# Mutating a minibinder against an Aspergillus hydrophobic surface binding protein

The target is a hydrophobic surface binding protein A-domain-containing protein from Aspergillus.

Target sequence: MKFLYSFITLLGGVAAQGIFLDDLNQKISPQVTKLAEDVQGFPESGLDGALAVDSDAKDLVTILDSATENARGQGSYSQVTGVALTADIAPVVTTLDDLLSGLSAKKDDFNALTLPEGSLILSDLQKLNQSTVDYANALVDAAPVLQVVAMIAIRDNIAAAFEQAIDAYTP

Starting minibinder: SWRLVMYAVAKNLIGIVIEEIKEAGLSDEETKELLDQVEELKDELEEAGKDIDDEDFLGEVYDIIKKLLEVLEEVERLKAAKAAQ

Backbone model:
């Protein structure tokens, strides 16, 4: 019985490793890059560019919510997977920090647009903040004991970056 | 700052990899070779940490973390080889 439980735990850990890295590298990372490019291209891209930011932020929310559901369904990841996640998450967080700073710097340009739904970017930031922090929390909850503090520090950086951008857009 | 977070994260990962090497049940020679590699990465991280505002800092930390992953994968490969004997 004890041997069988150990074997099952090991196999479950290997399966969890694949889905964590796949969601990050195949879905989250490309979409964060796409959103960053949209923010960089505004205001030259005009109204179409602002609508692309809105659309791509909403798509990123969907991607993050799916990744959170997948992560919550797997259980803990191994030390090896945790180090790999950290290696791959770090540049994504750098890109995210840059795009959030870009949104803050361009707030007057975005707010000058008259859109039917009011402050488009503030709503996007609030939803993206919730979904990104929820994803980071799922990674914290799945982390091996020795890596929990590192993943918390990454999550807290993400939360602080969103807080600053949301504050910039809040009257 | 994100730069300080990544410095602290990399230091935490160095400690994790050192403990994995020590607990892996490897030969004394294998253990020494792997620990020597991690000590070199620790020295690289300490050197990078002298100027976290340098434009190359994050890239250096990312590379150190990738090299730590390679060491950890080697530890796991060696553990699996011994378990198969």
């Amino acid at each position: 019985m004890k041997f069988l439980y150990s074997f099952i735990t090991l196999l479950g850990g290997v399966a969890a490793q694949g889905i964590f890295l796949d969601d990050l590298n195949q879905k989250i990372s490309p979409q964060v890059t796409k959103l960053a490019e949209d923010v960089q291209g505004f205001p030259e891209s005009g109204l179409d560019g602002a609508l692309a930011v809105d659309s791509d932020a909403k798509d990123l929310v969907t991607i993050l919510d799916s990744a959170t559901e997948n992560a919550r369904g797997q259980g803990s990841y191994s030390q090896v997977t945790g180090v790999a996640l950290t290696a791959d998450i770090a540049p994504v967080v750098t890109t995210l920090d840059d795009l959030l700073s870009g949104l803050s710097a361009k707030k007057d340009d975005f707010n000058a647009l008259t859109l039917p739904e009011g402050s488009l970017i503030l709503s996007d930031l609030q939803k993206l903040n919730q979904s990104t922090v929820d994803y980071a929390n799922a990674l914290v909850d799945a982390a091996p004991v020795l890596q929990v503090v590192a993943m918390i520090a990454i999550r807290d950086n993400i939360a602080a970056a969103f807080e600053q951008a949301i504050d910039a857009y809040t009257p | 700052s994100w730069r300080l977070v990544m410095y602290a994260v990399a230091k935490n990962l160095i400690g994790i990899v050192i403990e994995e090497i020590k607990e892996a049940g490897l030969s004394d020679e294998e253990t020494k070779e792997l620990l020597d590699q991690v000590e070199e990465l620790k020295d690289e991280l300490e050197e990078a940490g002298k100027d976290i505002d340098d434009e190359d800092f994050l890239g250096e930390v990312y590379d150190i973390i990738k090299k730590l992953l390679e060491v950890l994968e080697e530890v796991e490969r060696l553990k699996a080889a011994k378990a198969a004997q």

Every structure and every effect of a mutation described here came from a prediction model, and none was measured.

## Helix 3 and the start of helix 1

The first trial was S1P/L69I/L72Q. The binder's S1 grazed target N157, while on helix 3, L69 rested on target V83 and A84, and L72 on V80 and V83. The prediction placed this variant far below the parent sequence, here the starting design. The model could not position it with confidence. A polar glutamine facing two valines was a plausible cause, though the three mutations could not be separated.

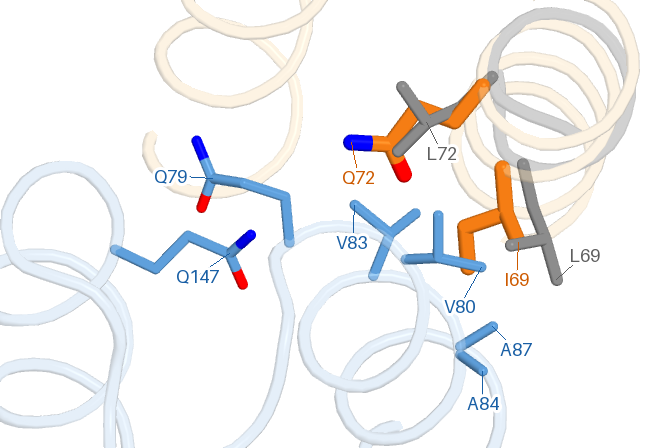
L69I/L72Q laid onto the earlier design's pose near target V80, V83 and A84, with old side chains gray, new ones orange and target residues blue. Dashes in these pictures mark polar contacts in a single prediction; the description keeps to bonds found in a majority of the models.

Trial 2 was W2Y. On helix 1, the tryptophan lay against target A90, V93, I154 and N157 and hydrogen-bonded to T94. In the model, the variant badly underperformed the parent sequence. No reliable binding pose emerged, suggesting that tyrosine's single ring and hydroxyl were a poor substitute for the broad indole.

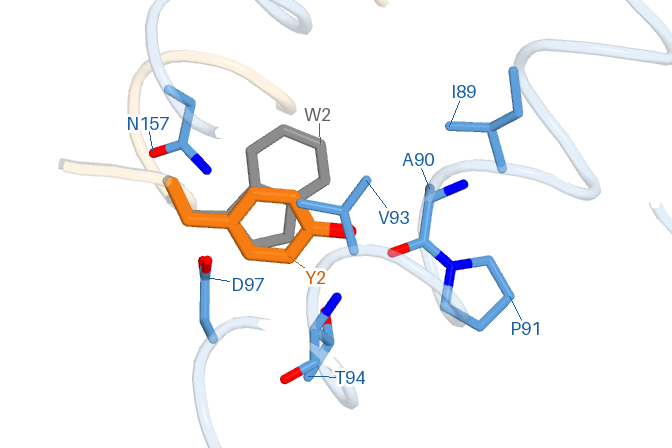
W2Y laid onto the earlier design's pose, with target A90, V93, T94 and N157.

Trial 3, L72D, changed only the leucine covering target V80 and V83. With the parent sequence as the baseline, it sharply lowered predicted affinity. The binder's placement became uncertain. Burying a carboxylate against valines strips away its water and offers nothing in return, which probably explained the loss.

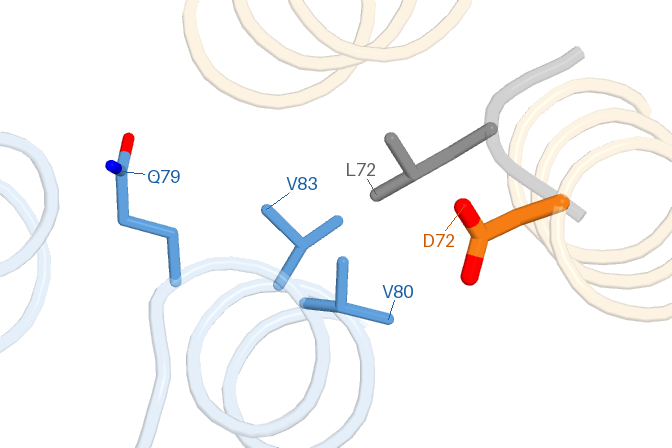
L72D beside target Q79, V80 and V83.

Trial 4 combined N12V/L69M/L72N. The binder's N12 brushed target L146, Q147 and A150, and the two leucines covered V80, V83 and A84. Relative to the parent sequence, the modelled interaction was much weaker. The model found no dependable pose. A polar residue at 72 was again a suspect, but it had not come alone.

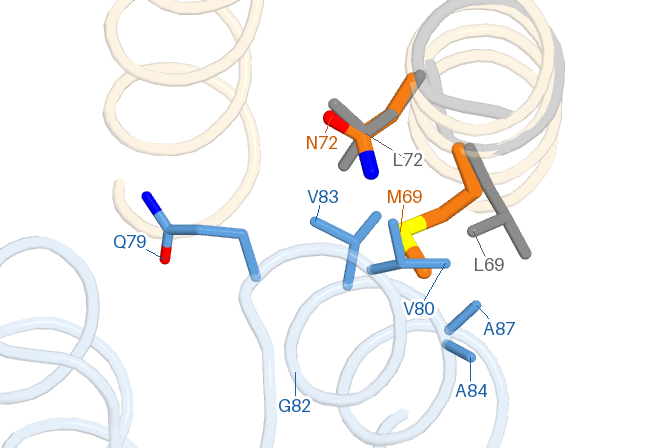
L69M/L72N laid onto the earlier design's pose, near target V80, V83 and A84.

Trial 5 tested L4A, at a helix 1 position with no lasting target contact. Predicted affinity stood about level with that of the parent sequence, which was retained. The alanine made no steady contact either, so the interface seemed to have little use for this side chain.

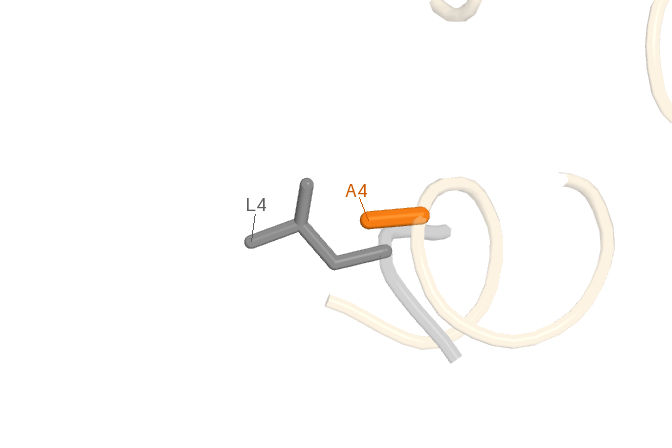
L4A, with no target residue close enough to draw.

## Around target A90 and T94

Trial 6 was M6K/Y62G/K66D. The binder's M6 touched target A90, and K66 just reached A87. Y62 lay on A90 and P91, hydrogen-bonding to T94 and the A90 backbone. The calculation put the variant well below the parent sequence, and no trustworthy pose was found. Removing the ring, putting a charge against A90 or bringing an acid near target D88 could each have contributed.

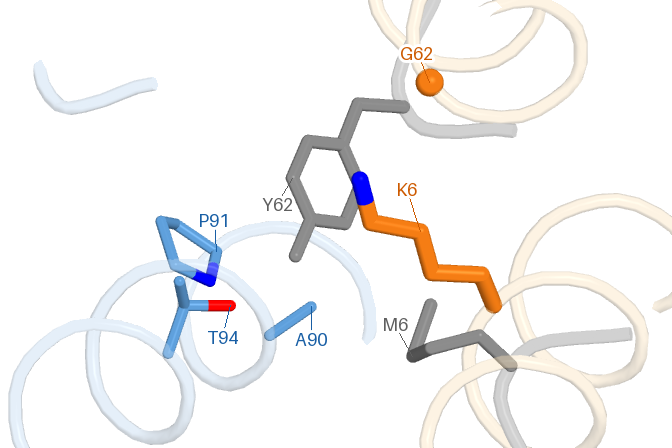
Y62G/M6K with target A90, P91 and T94.

Trial 7 made L58A/Y62R/L69A. The binder's L58 had skimmed target T94, Y62 had engaged A90, P91 and T94, and L69 had covered V83 and A84. This binder was predicted to fall far short of the parent sequence. A58 had no steady contact, R62 kept only P91, and A69 retained both partners. Binder W2 gained target D97 and I158, and V5 gained N157, but W2 lost A90 and its hydrogen bond to T94. The combination appeared to loosen the hold around those two target residues.

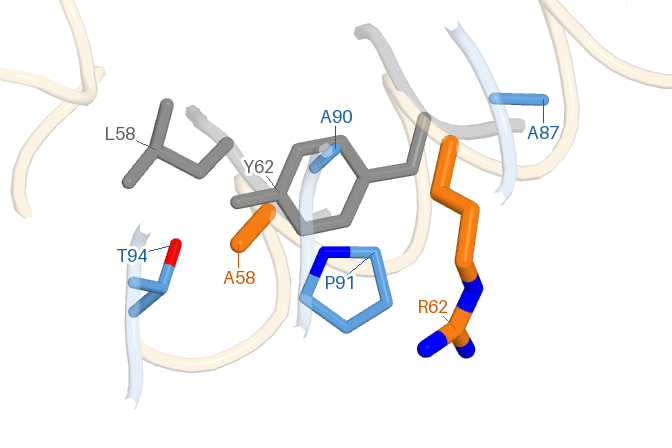
Y62R/L58A near target A87, A90, P91 and T94.

Trial 8, W2F, returned to the tryptophan spanning target A90, V93, T94, I154 and N157. Taking the parent sequence as the baseline, it lowered computed affinity. Phenylalanine touched A90, V93, T94 and N157 but lost I154 and the hydrogen bond. Both the indole's reach and its NH probably mattered. The contacts did not explain why tyrosine had fared worse still.

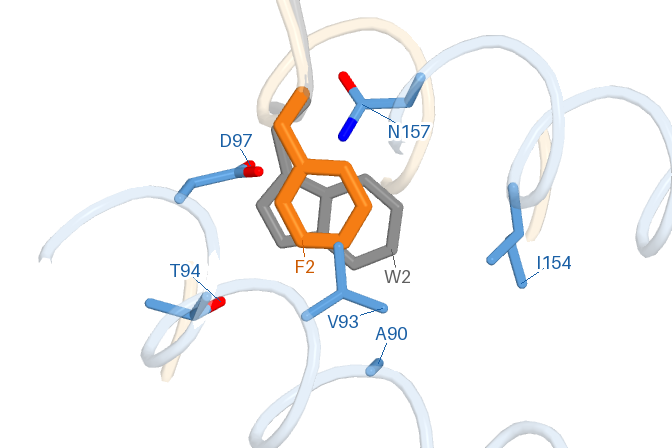
W2F among target A90, V93, T94, I154 and N157.

## The middle of the interface

Trial 9 was L13F, at a helix 1 leucine nestled against target V83 and T86. The predicted interaction was far weaker than for the parent sequence. The model did not settle on a pose, perhaps because a rigid ring was too bulky for this spot.

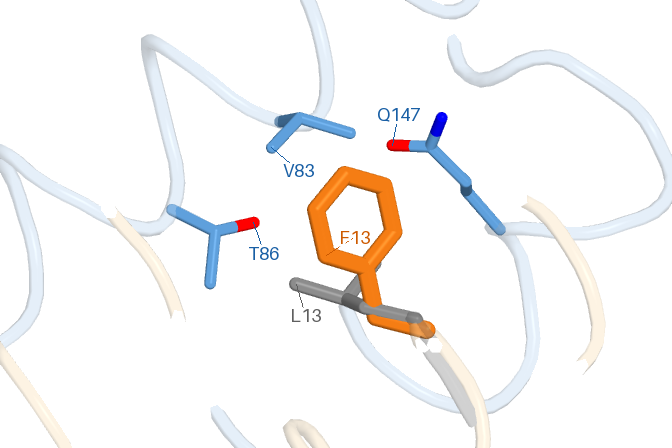
L13F laid onto the earlier design's pose, beside target V83, T86 and Q147.

Trial 10, I65T, replaced a helix 3 isoleucine that leaned on target A87. Expected affinity stayed roughly level with that of the parent sequence, and the mutation was not kept. Threonine still touched A87. Both residues branch at the beta carbon, and the smaller one apparently sufficed for this modest contact.

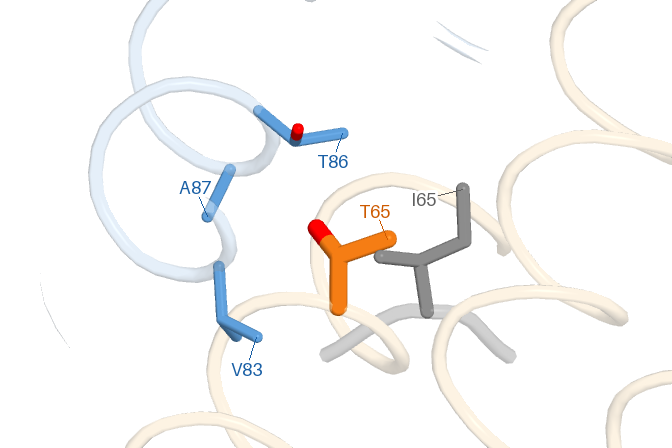
I65T near target V83, T86 and A87.

Trial 11 tried V71I, at a helix 3 valine that did not consistently touch the target. The model ranked it alongside the parent sequence, which stayed in place. Isoleucine also remained off the interface, presumably leaving its extra carbon nothing to contribute to binding.

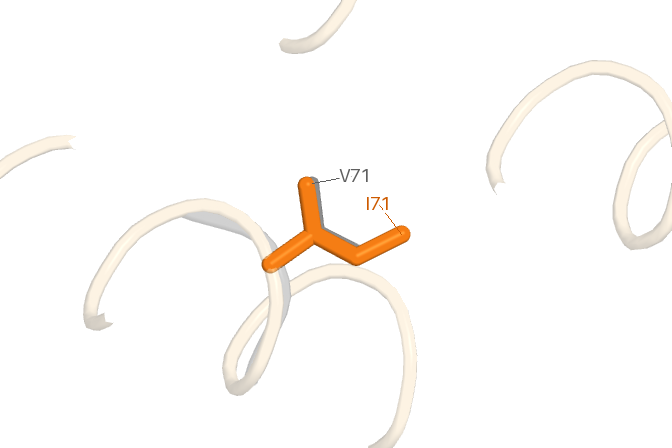
V71I with the old binder laid onto the new pose, and no target residue near enough to show.

Trial 12 was I65L, again at the isoleucine resting on target A87. The variant outperformed the parent sequence in the prediction and became the new parent sequence. Leucine reached both T86 and A87. Elsewhere, binder K66 formed a salt bridge with target D88, while L13 lost V83. Leucine has the same atoms as isoleucine but branches farther from the backbone, which may have let it sit better against the target helix.

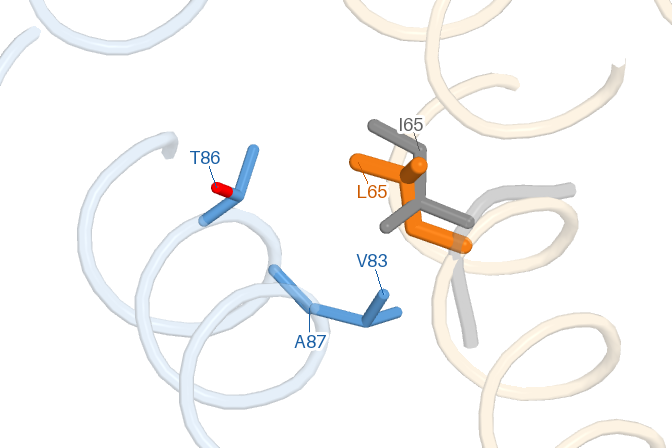
I65L next to target V83, T86 and A87.

## The patch around target V80 and V83

Trial 13 added E20M/L69M/E76I to the design carrying L65. The binder's E20 and E76 lightly touched target Q79 and V80, respectively, and L69 now covered V80, V83 and A84. Against the parent sequence, the mutations greatly reduced modelled affinity. M20 lay on Q79 and V80, M69 on V83, A84 and A87, and I76 on V80. However, the pose shifted, binder L13 traded Q147 for V83, and the K66 salt bridge broke. The added nonpolar contacts may have come at the expense of the overall fit.

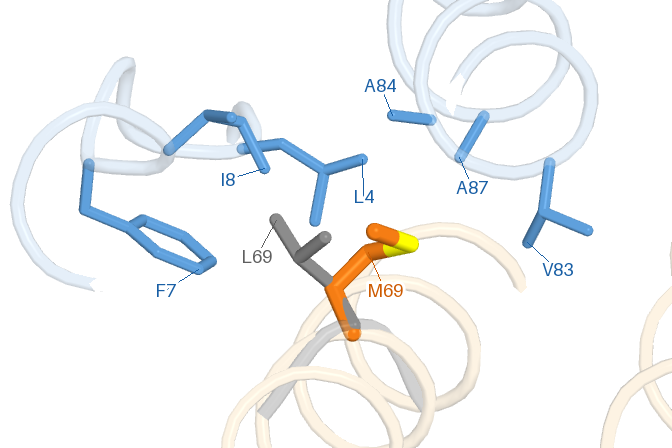
L69M with the old binder laid onto the new pose, near target V83, A84 and A87.

Trial 14 tested L72N alone, where the leucine touched target Q79, V80 and V83. Compared with the parent sequence, the computed interaction was much weaker. Asparagine kept V83 and hydrogen-bonded to the V80 backbone. Binder N12 also bonded to the backbone of target L146, and L13 and V17 reached V83, but L13 lost Q147 and K66 lost its salt bridge. As with aspartate, a polar group seemed unable to replace leucine's cover over the valines, even with new hydrogen bonds.

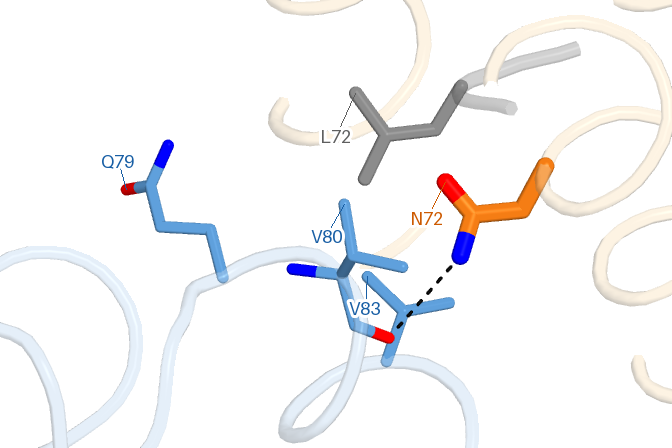
L72N facing target Q79, V80 and V83.

## Along the target helix from T86 to T94

Trial 15, L65H, replaced the leucine lying across target T86 and A87. Predicted affinity ended up far below that of the parent sequence. Histidine held only A87, binder L13 moved from Q147 to V83, and N12 hydrogen-bonded to the target L146 backbone. Since threonine had been tolerated here, the ring's shape was a likelier problem than polarity alone.

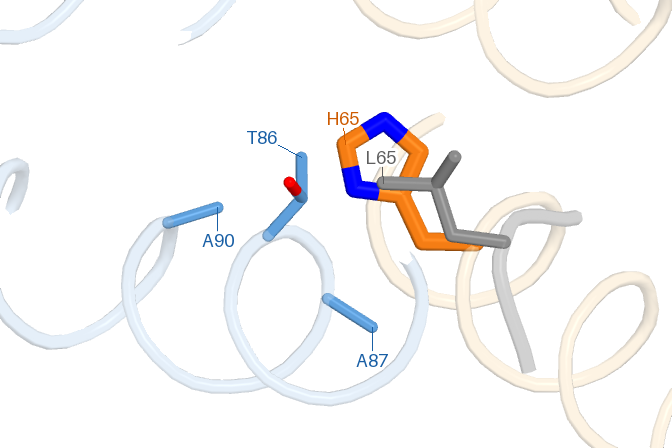
L65H beside target T86, A87 and A90.

Trial 16 was W2I/K66R/E73I. The binder's W2 held its broad site around target V93 and T94, K66 paired with D88, and E73 grazed V80. The model placed this variant far beneath the parent sequence. I2 retained only V93 and N157, and R66 made no steady contact. I73 met target F7 and L11, while binder L69 met target L4. Losing tryptophan probably hurt, given the earlier single mutations, though the lost salt bridge may also have counted.

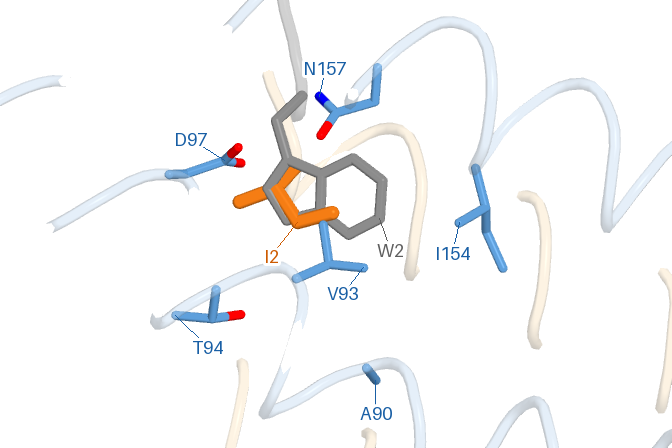
W2I with target A90, V93, T94, I154 and N157.

Trial 17 introduced L65W at the contact with target T86 and A87. The binder was predicted to perform much worse than the parent sequence, and its position on the target was left unresolved. Together with histidine, this suggested too little room for a ring.

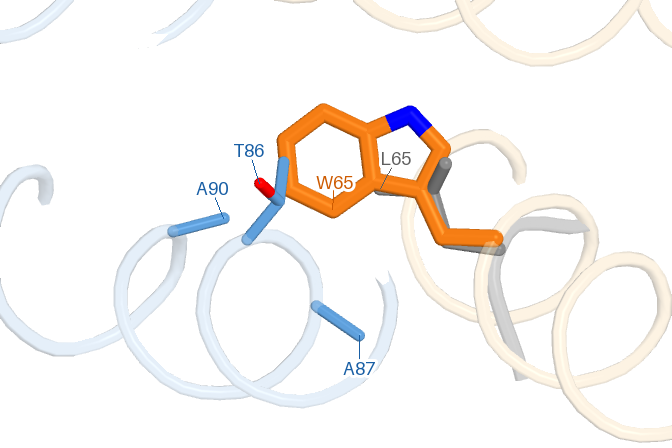
L65W laid onto the earlier design's pose, near target T86, A87 and A90.

Trial 18 combined L13Q/Y62F/L69K. In the parent sequence, binder L13 touched target T86 and Q147, Y62 lay on A87 and P91 without its original hydrogen bonds, and L69 covered V80, V83 and A84. From that baseline, the mutations raised predicted affinity, and all three were kept.

Q13 stayed on T86 and hydrogen-bonded to Q147, while F62 lay across A90, P91 and T94. K69 ran over A84 and A87 to form a salt bridge with D88, which K66 gave up. Binder V17 and E20 also settled against target V83 and Q79. Lysine's long carbon chain can cover nonpolar surface while its tip reaches a charge, which may have suited this site, but no mutation could be credited individually.

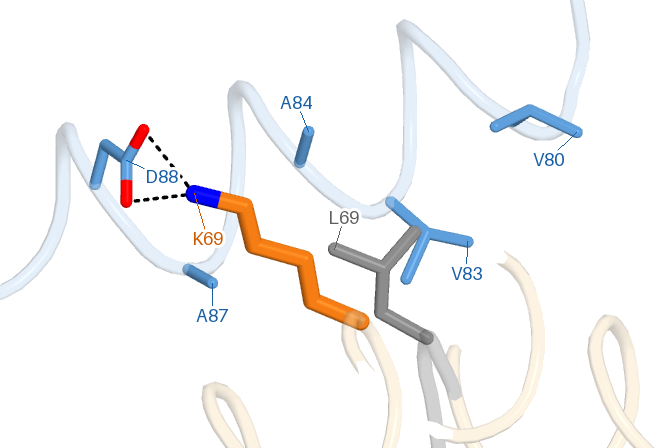
L69K among target V83, A84, A87 and D88.

## What the target wants

The best design carried L13Q/Y62F/I65L/L69K. It was predicted to bind far better than the starting design, with a confidently modelled interface.

Final minibinder: SWRLVMYAVAKNQIGIVIEEIKEAGLSDEETKELLDQVEELKDELEEAGKDIDDEDFLGEVFDILKKLKEVLEEVERLKAAKAAQ

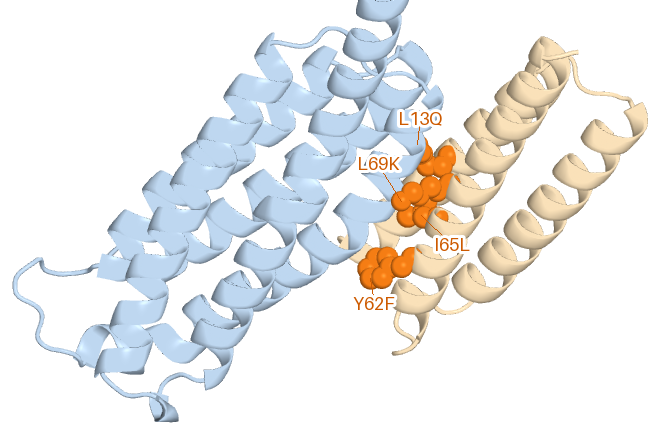
The final complex, with the target pale blue, the binder pale orange and side chains that differ from the start as orange spheres.

The predictions favored two binder helices laid over a largely nonpolar target surface. The clearest preferences were tryptophan at binder position 2, spanning target A90, V93, I154 and N157 and hydrogen-bonding to T94, and leucine at 72, over V80 and V83. Position 65 did best with leucine against A87 and tolerated isoleucine or threonine. Binder V5, M6, V9, I16 and V17 supplied further nonpolar contacts, but were never tested singly.

On the evidence of one combined trial, the model also favored phenylalanine at 62 over target P91, with polar residues where they had partners: glutamine at 13 for Q147 and lysine at 69 for D88. The mutations at binder positions 4 and 71, off the interface, made little difference.

The predictions argued against smaller side chains at 2, polar or charged ones at 72, rings at 65 and phenylalanine at 13. Extra hydrophobicity was no guarantee of a gain, and shape appeared to matter just as much.